Scientist: The target is a bacterial DUF7660 domain-containing protein, possibly just one domain of it: MKLHDLLESVTDEQSFLAFVEALREDREIDATAEKASPSSPYGPTQGGWENVTIESFLESACSWAEDTGFGESQNLSDASPWRKFATFLYLGKIYE

The starting binder is a nanobody: EVQLVESGGGLVQAGGSLRLSCVASGIDIGGRFMAWYRQPPGNERDWVATIGRYGTNYADSVKGRFTVSRDNAKNTLYLQMNSLEPEDTATYYCWDLRERIWGQGTLVTVSS

Here is the predicted structure of the unmutated complex.
């Protein structure tokens, strides 16, 4: 399952919550895989998580928001607030 | 062993409705993150809908026409498909995120 596909379809509370569940499940699956076969501490995890602590996740999401004008530079100005916030959380996973 | 078995596909006229079923065994589907996918003839599998504990999400092409639901007592996931279009013709698959497994698929053909 591609989180990006779900993210692009977020428009309301229900789709936002479904996306957040998918993100949480993705982290849980990744953490289980990392426990069984750890990746290098200097790169992303097997599931592509750049940020694996609450602190780094939040810092990276905020850095993305600052760097992009909360997605304005990525054409999110007209997206629903639900999609903007879902994007913020997704970038907490992948932004470095 | 975890298994997912889809059923309910068939031939339907454009504008019609179908309900697909996905019966699960080896897992309790209650509260699990599950999805429907479809593979049009000669194409890649495309995401259709997700259902979790707290919400649902739909691909833009099916929003307002398709509804995902489940009956925990029957351990069954459903896809209610209304206002069907020829572009909905595909093999439909049920999927479980945690186990990363697919069903065998059920063919839906929508004629004009």
């Amino acid at each position: 399952m591609k989180l990006h596909d779900l993210l692009e379809s977020v428009t309301d509370e229900q789709s936002f919550l479904a996306f957040v569940e998918a993100l949480r499940e993705d982290r849980e699956i990744d953490a289980t895989a990392e426990k069984a076969s750890p990746s290098s501490p200097y790169g992303p995890t097997q599931g592509g998580w750049e940020n694996v602590t609450i602190e780094s996740f939040l810092e990276s999401a905020c850095s993305w928001a600052e760097d992009t004008g909360f997605g304005e530079s990525q054409n999110l100005s007209d997206a629903s607030p639900w999609r903007k916030f879902a994007t913020f959380l997704y970038l907490g996973k992948i932004y470095e | 062993e975890v298994q997912l078995v889809e059923s309910g596909g068939g031939l339907v006229q454009a504008g019609g409705s179908l309900r697909l079923s996905c019966v699960a065994s080896g897992i309790d589907i209650g509260g699990r993150f599950m999805a429907w996918y479809r593979q049009p003839p000669g194409n890649e599998r495309d995401w259709v809908a997700t259902i979790g504990r707290y919400g649902t999400n739909y691909a833009d092409s099916v929003k307002g026409r398709f509804t995902v639901s489940r009956d925990n007592a029957k351990n069954t996931l459903y896809l209610q498909m209304n206002s069907l279009e020829p572009e909905d013709t595909a093999t439909y698959y049920c999927w479980d995120l945690r186990e990363r497994i697919w069903g065998q698929g059920t063919l839906v053909t929508v004629s004009s």

How does it sit?

Colleague: Every structure and outcome here is a computational prediction, with no assay behind it. Numbering is sequential along each chain, not an antibody scheme.

The nanobody covers a mostly helical patch near the target's N-terminus. Its CDR2 runs along target residues from Leu6 to Glu21, while CDR3 reaches Met1, Glu25, Glu28 and Ile29. Phe33 of CDR1 lies between them, and the framework's Trp47 and Lys63 meet the target around Ser9. This design is our initial template, the running best against which each trial is compared.

Scientist: What does Gly52Ala do in CDR2?

Colleague: The modelled interaction gets much weaker. Gly52 only grazes the target's Glu21, and with alanine the complex cannot be placed reliably. The added methyl may be hard to accommodate in this setting.

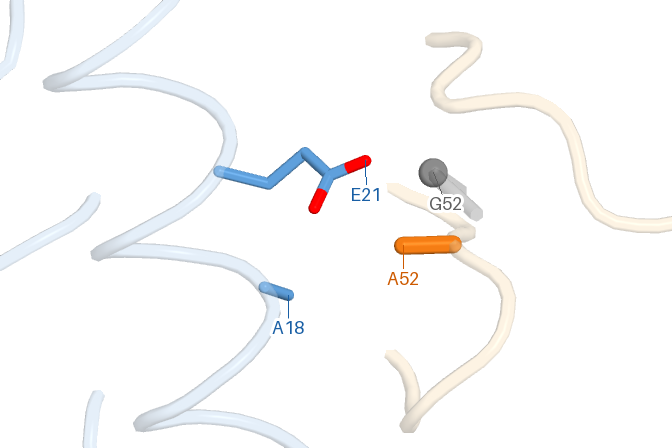
Gly52Ala beside target Ala18 and Glu21, with the old side chain gray, the new one orange and target residues blue. The close-ups each come from a single predicted structure, whose polar contacts are dashed; the text goes by what most predictions agree on, which may be fewer bonds.

Scientist: And Arg98Leu in CDR3?

Colleague: The calculation strongly disfavors it. Arg98 forms salt bridges with the target's Glu25 and Glu28, despite the like charge of target Arg24 nearby. Leucine cannot pair with those acids, which probably explains why no dependable pose emerges.

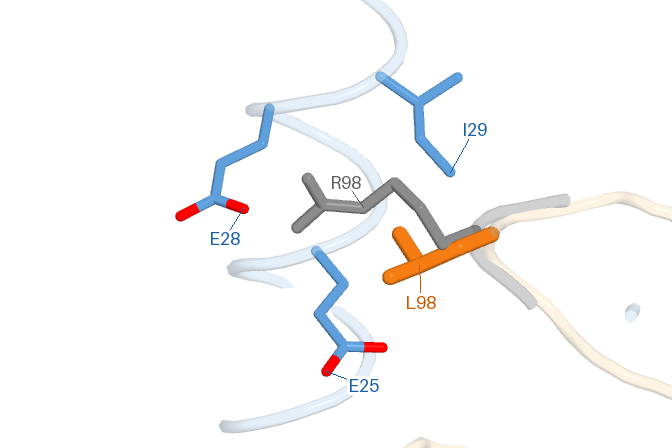
Arg98Leu with target Glu25, Glu28 and Ile29.

Scientist: What about Tyr54His in CDR2?

Colleague: It is predicted to be very harmful. Tyr54 rests against the target's Leu17 and Glu21, and its backbone hydrogen-bonds to Glu21. The histidine variant's placement is uncertain; its smaller, more polar ring may cover that surface poorly.

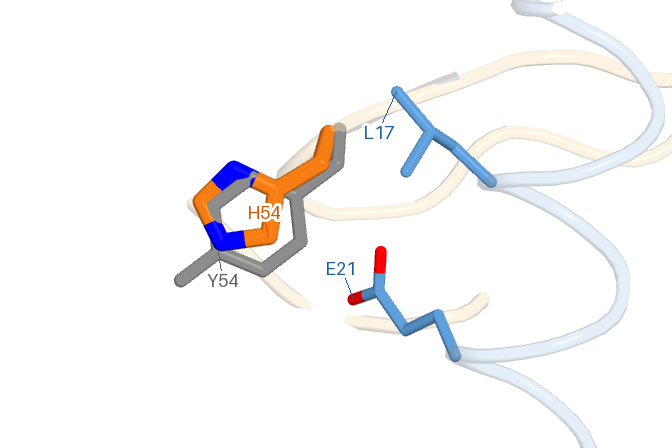
Tyr54His with target Leu17 and Glu21.

Scientist: And Tyr54Asn?

Colleague: Modelled binding is far weaker, with no trustworthy pose. Asparagine retains the backbone that could bond to the target's Glu21, so I infer that the tyrosine side chain itself matters.

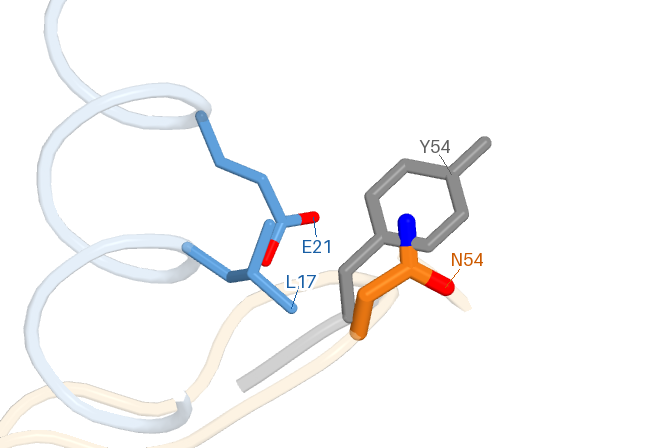
Tyr54Asn, laid onto the earlier design's pose, with target Leu17 and Glu21.

Scientist: How does Thr56Gln + Trp95Met fare?

Colleague: The pair is heavily disfavored by the calculation. In CDR2, Thr56 makes a backbone-to-backbone hydrogen bond with the target's Ser15, while Trp95 of CDR3 touches the target's Met1. The variant has no reliable arrangement, and neither mutation can be singled out.

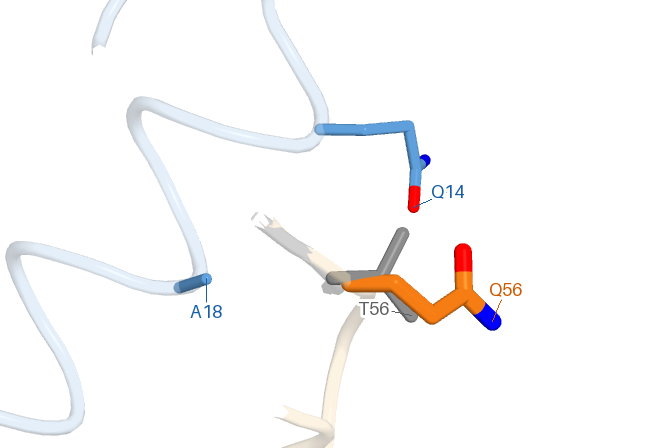
Thr56Gln, laid onto the earlier design's pose, with target Gln14 and Ala18.

Scientist: What happens with Arg98Thr?

Colleague: The predicted interaction weakens sharply, and the pose becomes uncertain. Threonine is polar, but short and uncharged. Together with leucine, it suggests that the target's Glu25 and Glu28 call for a long, positive partner.

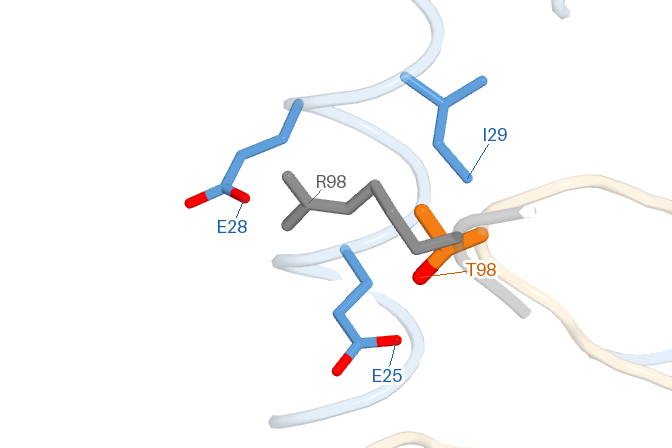
Arg98Thr with target Glu25, Glu28 and Ile29.

Scientist: And Leu97Met in CDR3?

Colleague: The modelled interaction gets much stronger. Leu97 lies against the target's Glu25 and Ile29; methionine keeps those contacts and adds Asp26. Its longer, unbranched chain probably follows the helix surface better. This variant becomes the template.

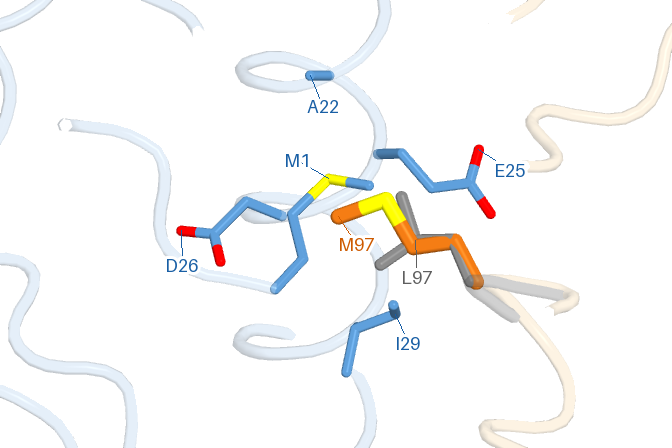
Leu97Met with target Met1, Ala22, Glu25, Asp26 and Ile29.

Scientist: What does Gly52Ala do on this template?

Colleague: It is predicted to be very harmful. Alanine makes fuller contact with the target's Glu21, but binder Phe33 loses target Ala18, and binder Lys63 loses its hydrogen bond to target Thr11. The methyl may nudge the surrounding interface out of place.

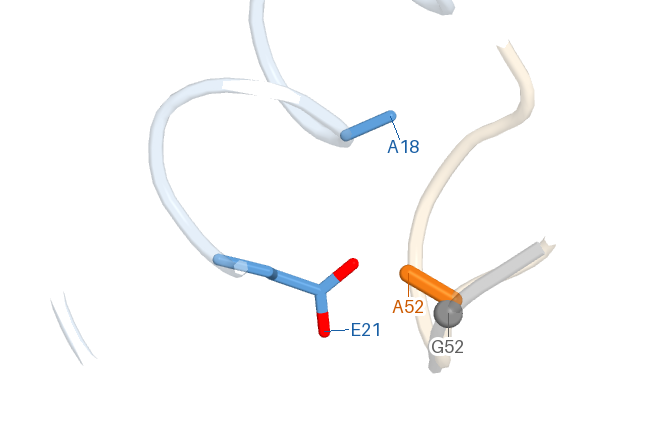
Gly52Ala with target Ala18 and Glu21.

Scientist: What about Phe33Thr in CDR1?

Colleague: The calculation finds it essentially neutral. Phe33 touches the target's Met1, Leu6, Ala18, Glu21 and Ala22. Threonine keeps only Met1, but hydrogen-bonds to the target's Glu25 through both backbone and side chain. Those bonds seem to offset the lost packing. The template keeps Phe33.

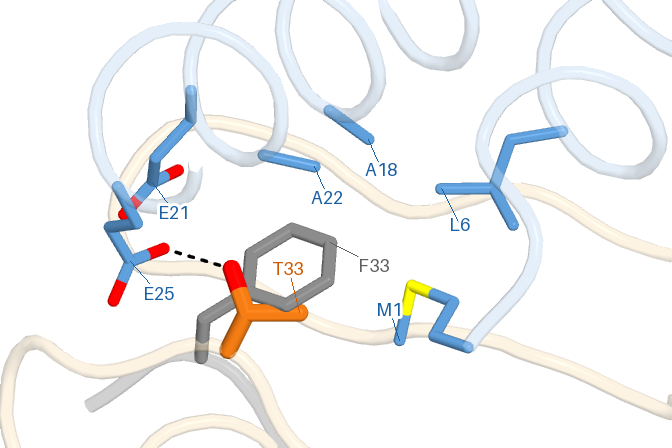
Phe33Thr with target Met1, Leu6, Ala18, Glu21, Ala22 and Glu25.

Scientist: And Phe33Tyr?

Colleague: Predicted binding gets far weaker, and no credible pose remains. Since threonine is tolerated, a hydroxyl as such is unlikely to be the problem. There may be no room for one at the tip of an already enclosed ring.

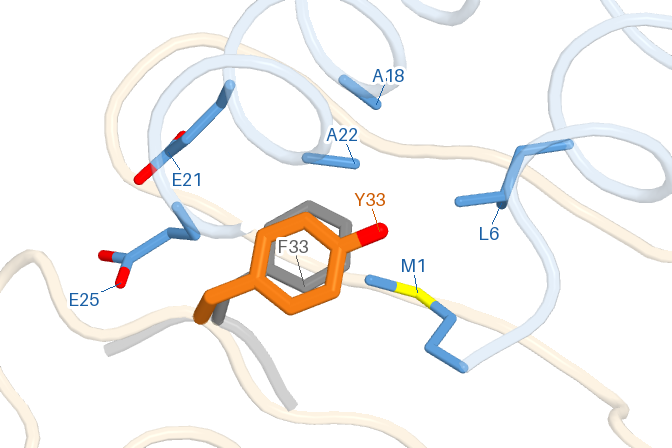
Phe33Tyr with target Met1, Leu6, Ala18, Glu21, Ala22 and Glu25.

Scientist: How about Gly52Arg + Tyr54Arg?

Colleague: The calculation strongly disfavors the pair and cannot settle on a pose. Both positions neighbor the target's Glu21, so positive charges might look attractive. But one mutation adds considerable bulk and the other removes the ring against target Leu17; either could be responsible.

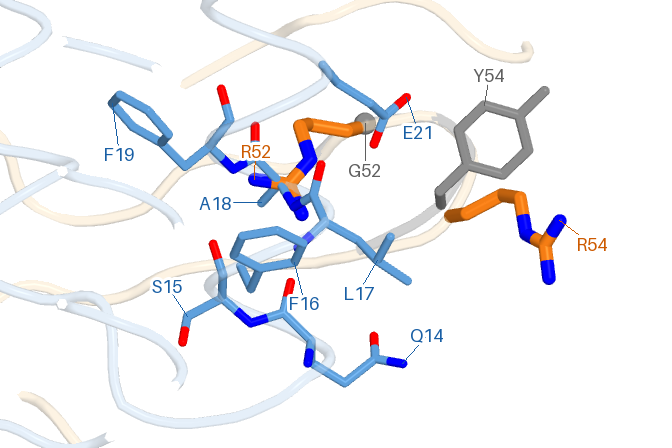
Gly52Arg + Tyr54Arg, laid onto the earlier design's pose, with target Gln14, Ser15, Leu17, Ala18 and Glu21.

Scientist: What does Tyr58Asp do in CDR2?

Colleague: It is predicted to be very harmful, leaving the placement uncertain. Tyr58 hydrogen-bonds to the target's Ser9 through its backbone, which aspartate could also do, so the contacts don't explain this result.

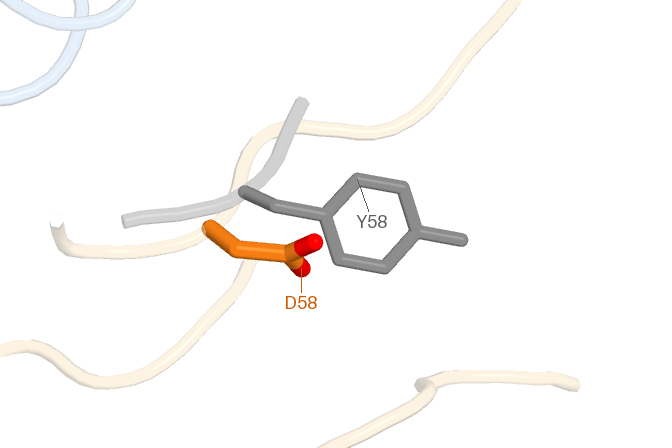
Tyr58Asp, with no target residue close enough to be drawn.

Scientist: And Met97Tyr?

Colleague: The modelled interaction gets weaker. Tyrosine keeps the target's Glu25, Asp26 and Ile29, reaches Met1 and hydrogen-bonds to Asp26. However, binder Trp95 loses target Met1, and binder Phe33 loses target Ala18. The rigid ring apparently gains contacts at its neighbors' expense.

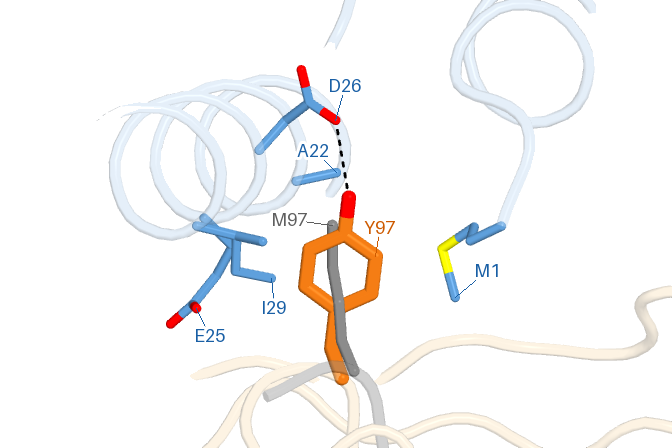
Met97Tyr with target Met1, Ala22, Glu25, Asp26 and Ile29.

Scientist: How does Gly55Phe + Asn57Leu fare in CDR2?

Colleague: It is heavily disfavored by the calculation. Gly55's backbone bonds to the target's Glu21, while Asn57 bonds to the backbone of target Leu6 and touches Ser9 and Ser15. The variant cannot be positioned with confidence. A ring replacing glycine could crowd the loop, though this trial cannot separate the mutations.

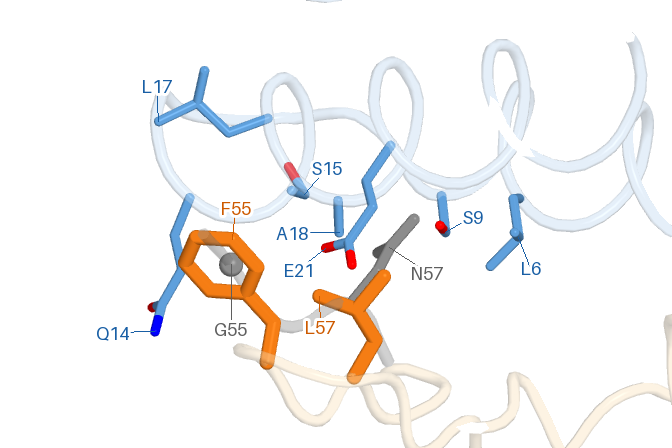
Gly55Phe + Asn57Leu with target Leu6, Ser9, Gln14, Ser15, Leu17, Ala18 and Glu21.

Scientist: What about Phe33Ile + Asn57Ile?

Colleague: Together they are predicted to be helpful. Ile33 has a smaller footprint than phenylalanine, against the target's Glu21 and Glu25. Ile57 gives up the hydrogen bond but nestles among the target's Leu6, Ser9, Val10, Ser15 and Ala18, a partly nonpolar patch that plausibly suits it. Neither mutation gets the credit alone, and both enter the template.

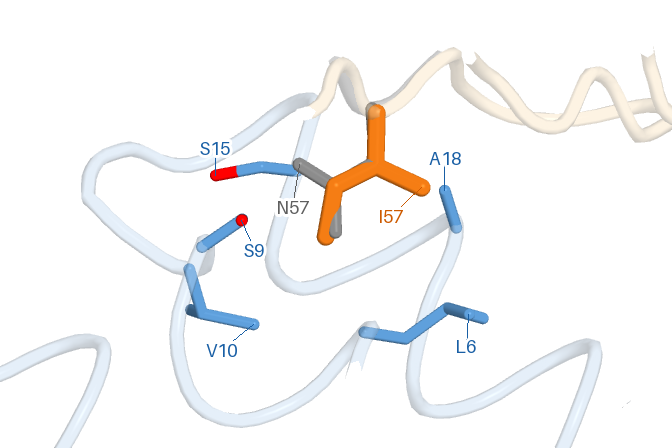
Asn57Ile with target Leu6, Ser9, Val10, Ser15 and Ala18.

Scientist: And Gly55Ile?

Colleague: Modelled binding gets much weaker, with no reliable pose. Gly55 now just skims the target's Gln14, Ala18 and Glu21. As with the phenylalanine variant, a large side chain may not fit, or the turn may need glycine's backbone freedom.

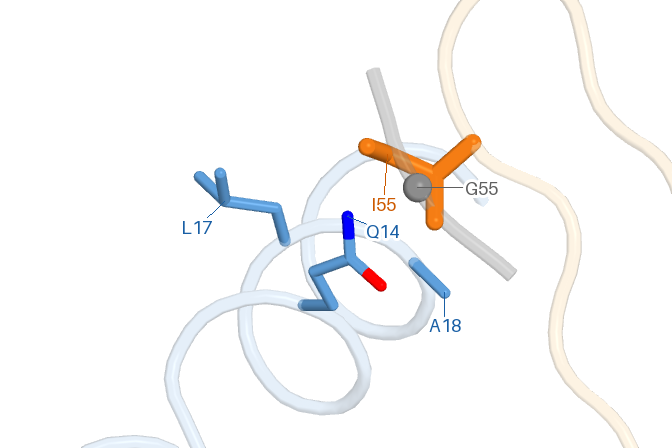
Gly55Ile with target Gln14, Leu17 and Ala18.

Scientist: What happens with Ile57Asn + Met97Leu?

Colleague: The calculation strongly disfavors this double reversion. Asn57 regains its bond to the backbone of target Leu6 but loses Val10 and Ala18. Leu97 picks up the target's Met1 while losing Ala22 and Asp26. That fits methionine's earlier advantage, though each mutation's share is unknown.

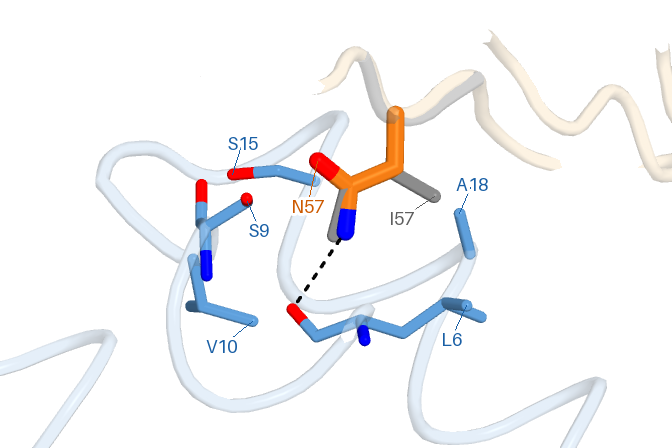
Ile57Asn with target Leu6, Ser9, Val10, Ser15 and Ala18.

Scientist: And Gly52Ala on the current template?

Colleague: Here the modelled interaction gets stronger, and the mutation is kept. Alanine rests against the target's Glu21, although binder Thr50 loses target Leu6. Both earlier Gly52Ala trials have Phe33 and Asn57, so the isoleucines may leave room for the methyl, though the contacts don't establish how.

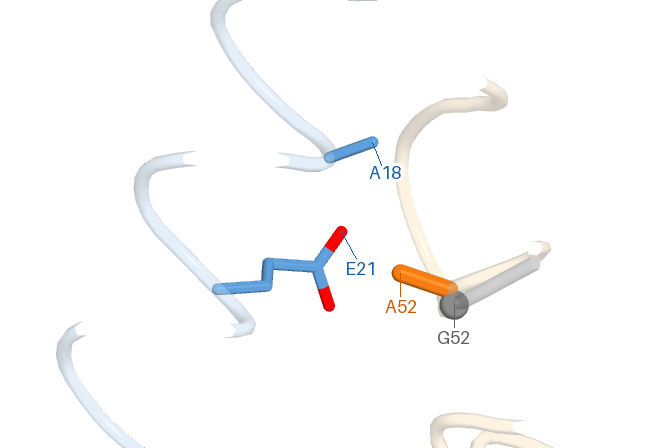
Gly52Ala with target Ala18 and Glu21.

Scientist: Which design is best overall?

Colleague: The one carrying Phe33Ile + Gly52Ala + Asn57Ile + Leu97Met. Its predicted interaction is much stronger than the starting design's, and its interface is modelled with confidence.

Its sequence is: EVQLVESGGGLVQAGGSLRLSCVASGIDIGGRIMAWYRQPPGNERDWVATIARYGTIYADSVKGRFTVSRDNAKNTLYLQMNSLEPEDTATYYCWDMRERIWGQGTLVTVSS

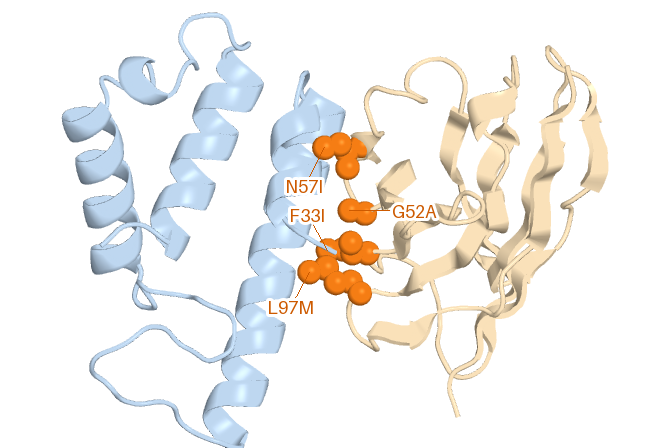
The final complex, with the target pale blue, the binder pale orange and side chains that differ from the start as orange spheres.

Scientist: So what does this target want from a binder?

Colleague: The predictions favor a binder that follows the target's helix from Gln14 to Ile29. They favor Arg98 opposite the target's Glu25 and Glu28, flexible Met97 along its Ala22, Glu25, Asp26 and Ile29, and aromatic Tyr54 over its Leu17 and Glu21. Ile57 in the patch around target Leu6 and Val10 is favored together with Ile33, and alanine at binder position 52 is favored only alongside that pair.

The best model also retains CDR2 backbone bonds to the target's Gln14, Ser15 and Glu21, with binder Trp47, Lys63 and Trp95 holding the target's N-terminal stretch.

On the binder, the calculations argue against removing the charge at 98, replacing Tyr54, adding bulk at 55, or placing tyrosine at 33 or 97 or aspartate at 58. They also suggest judging each new contact by what its neighbors lose.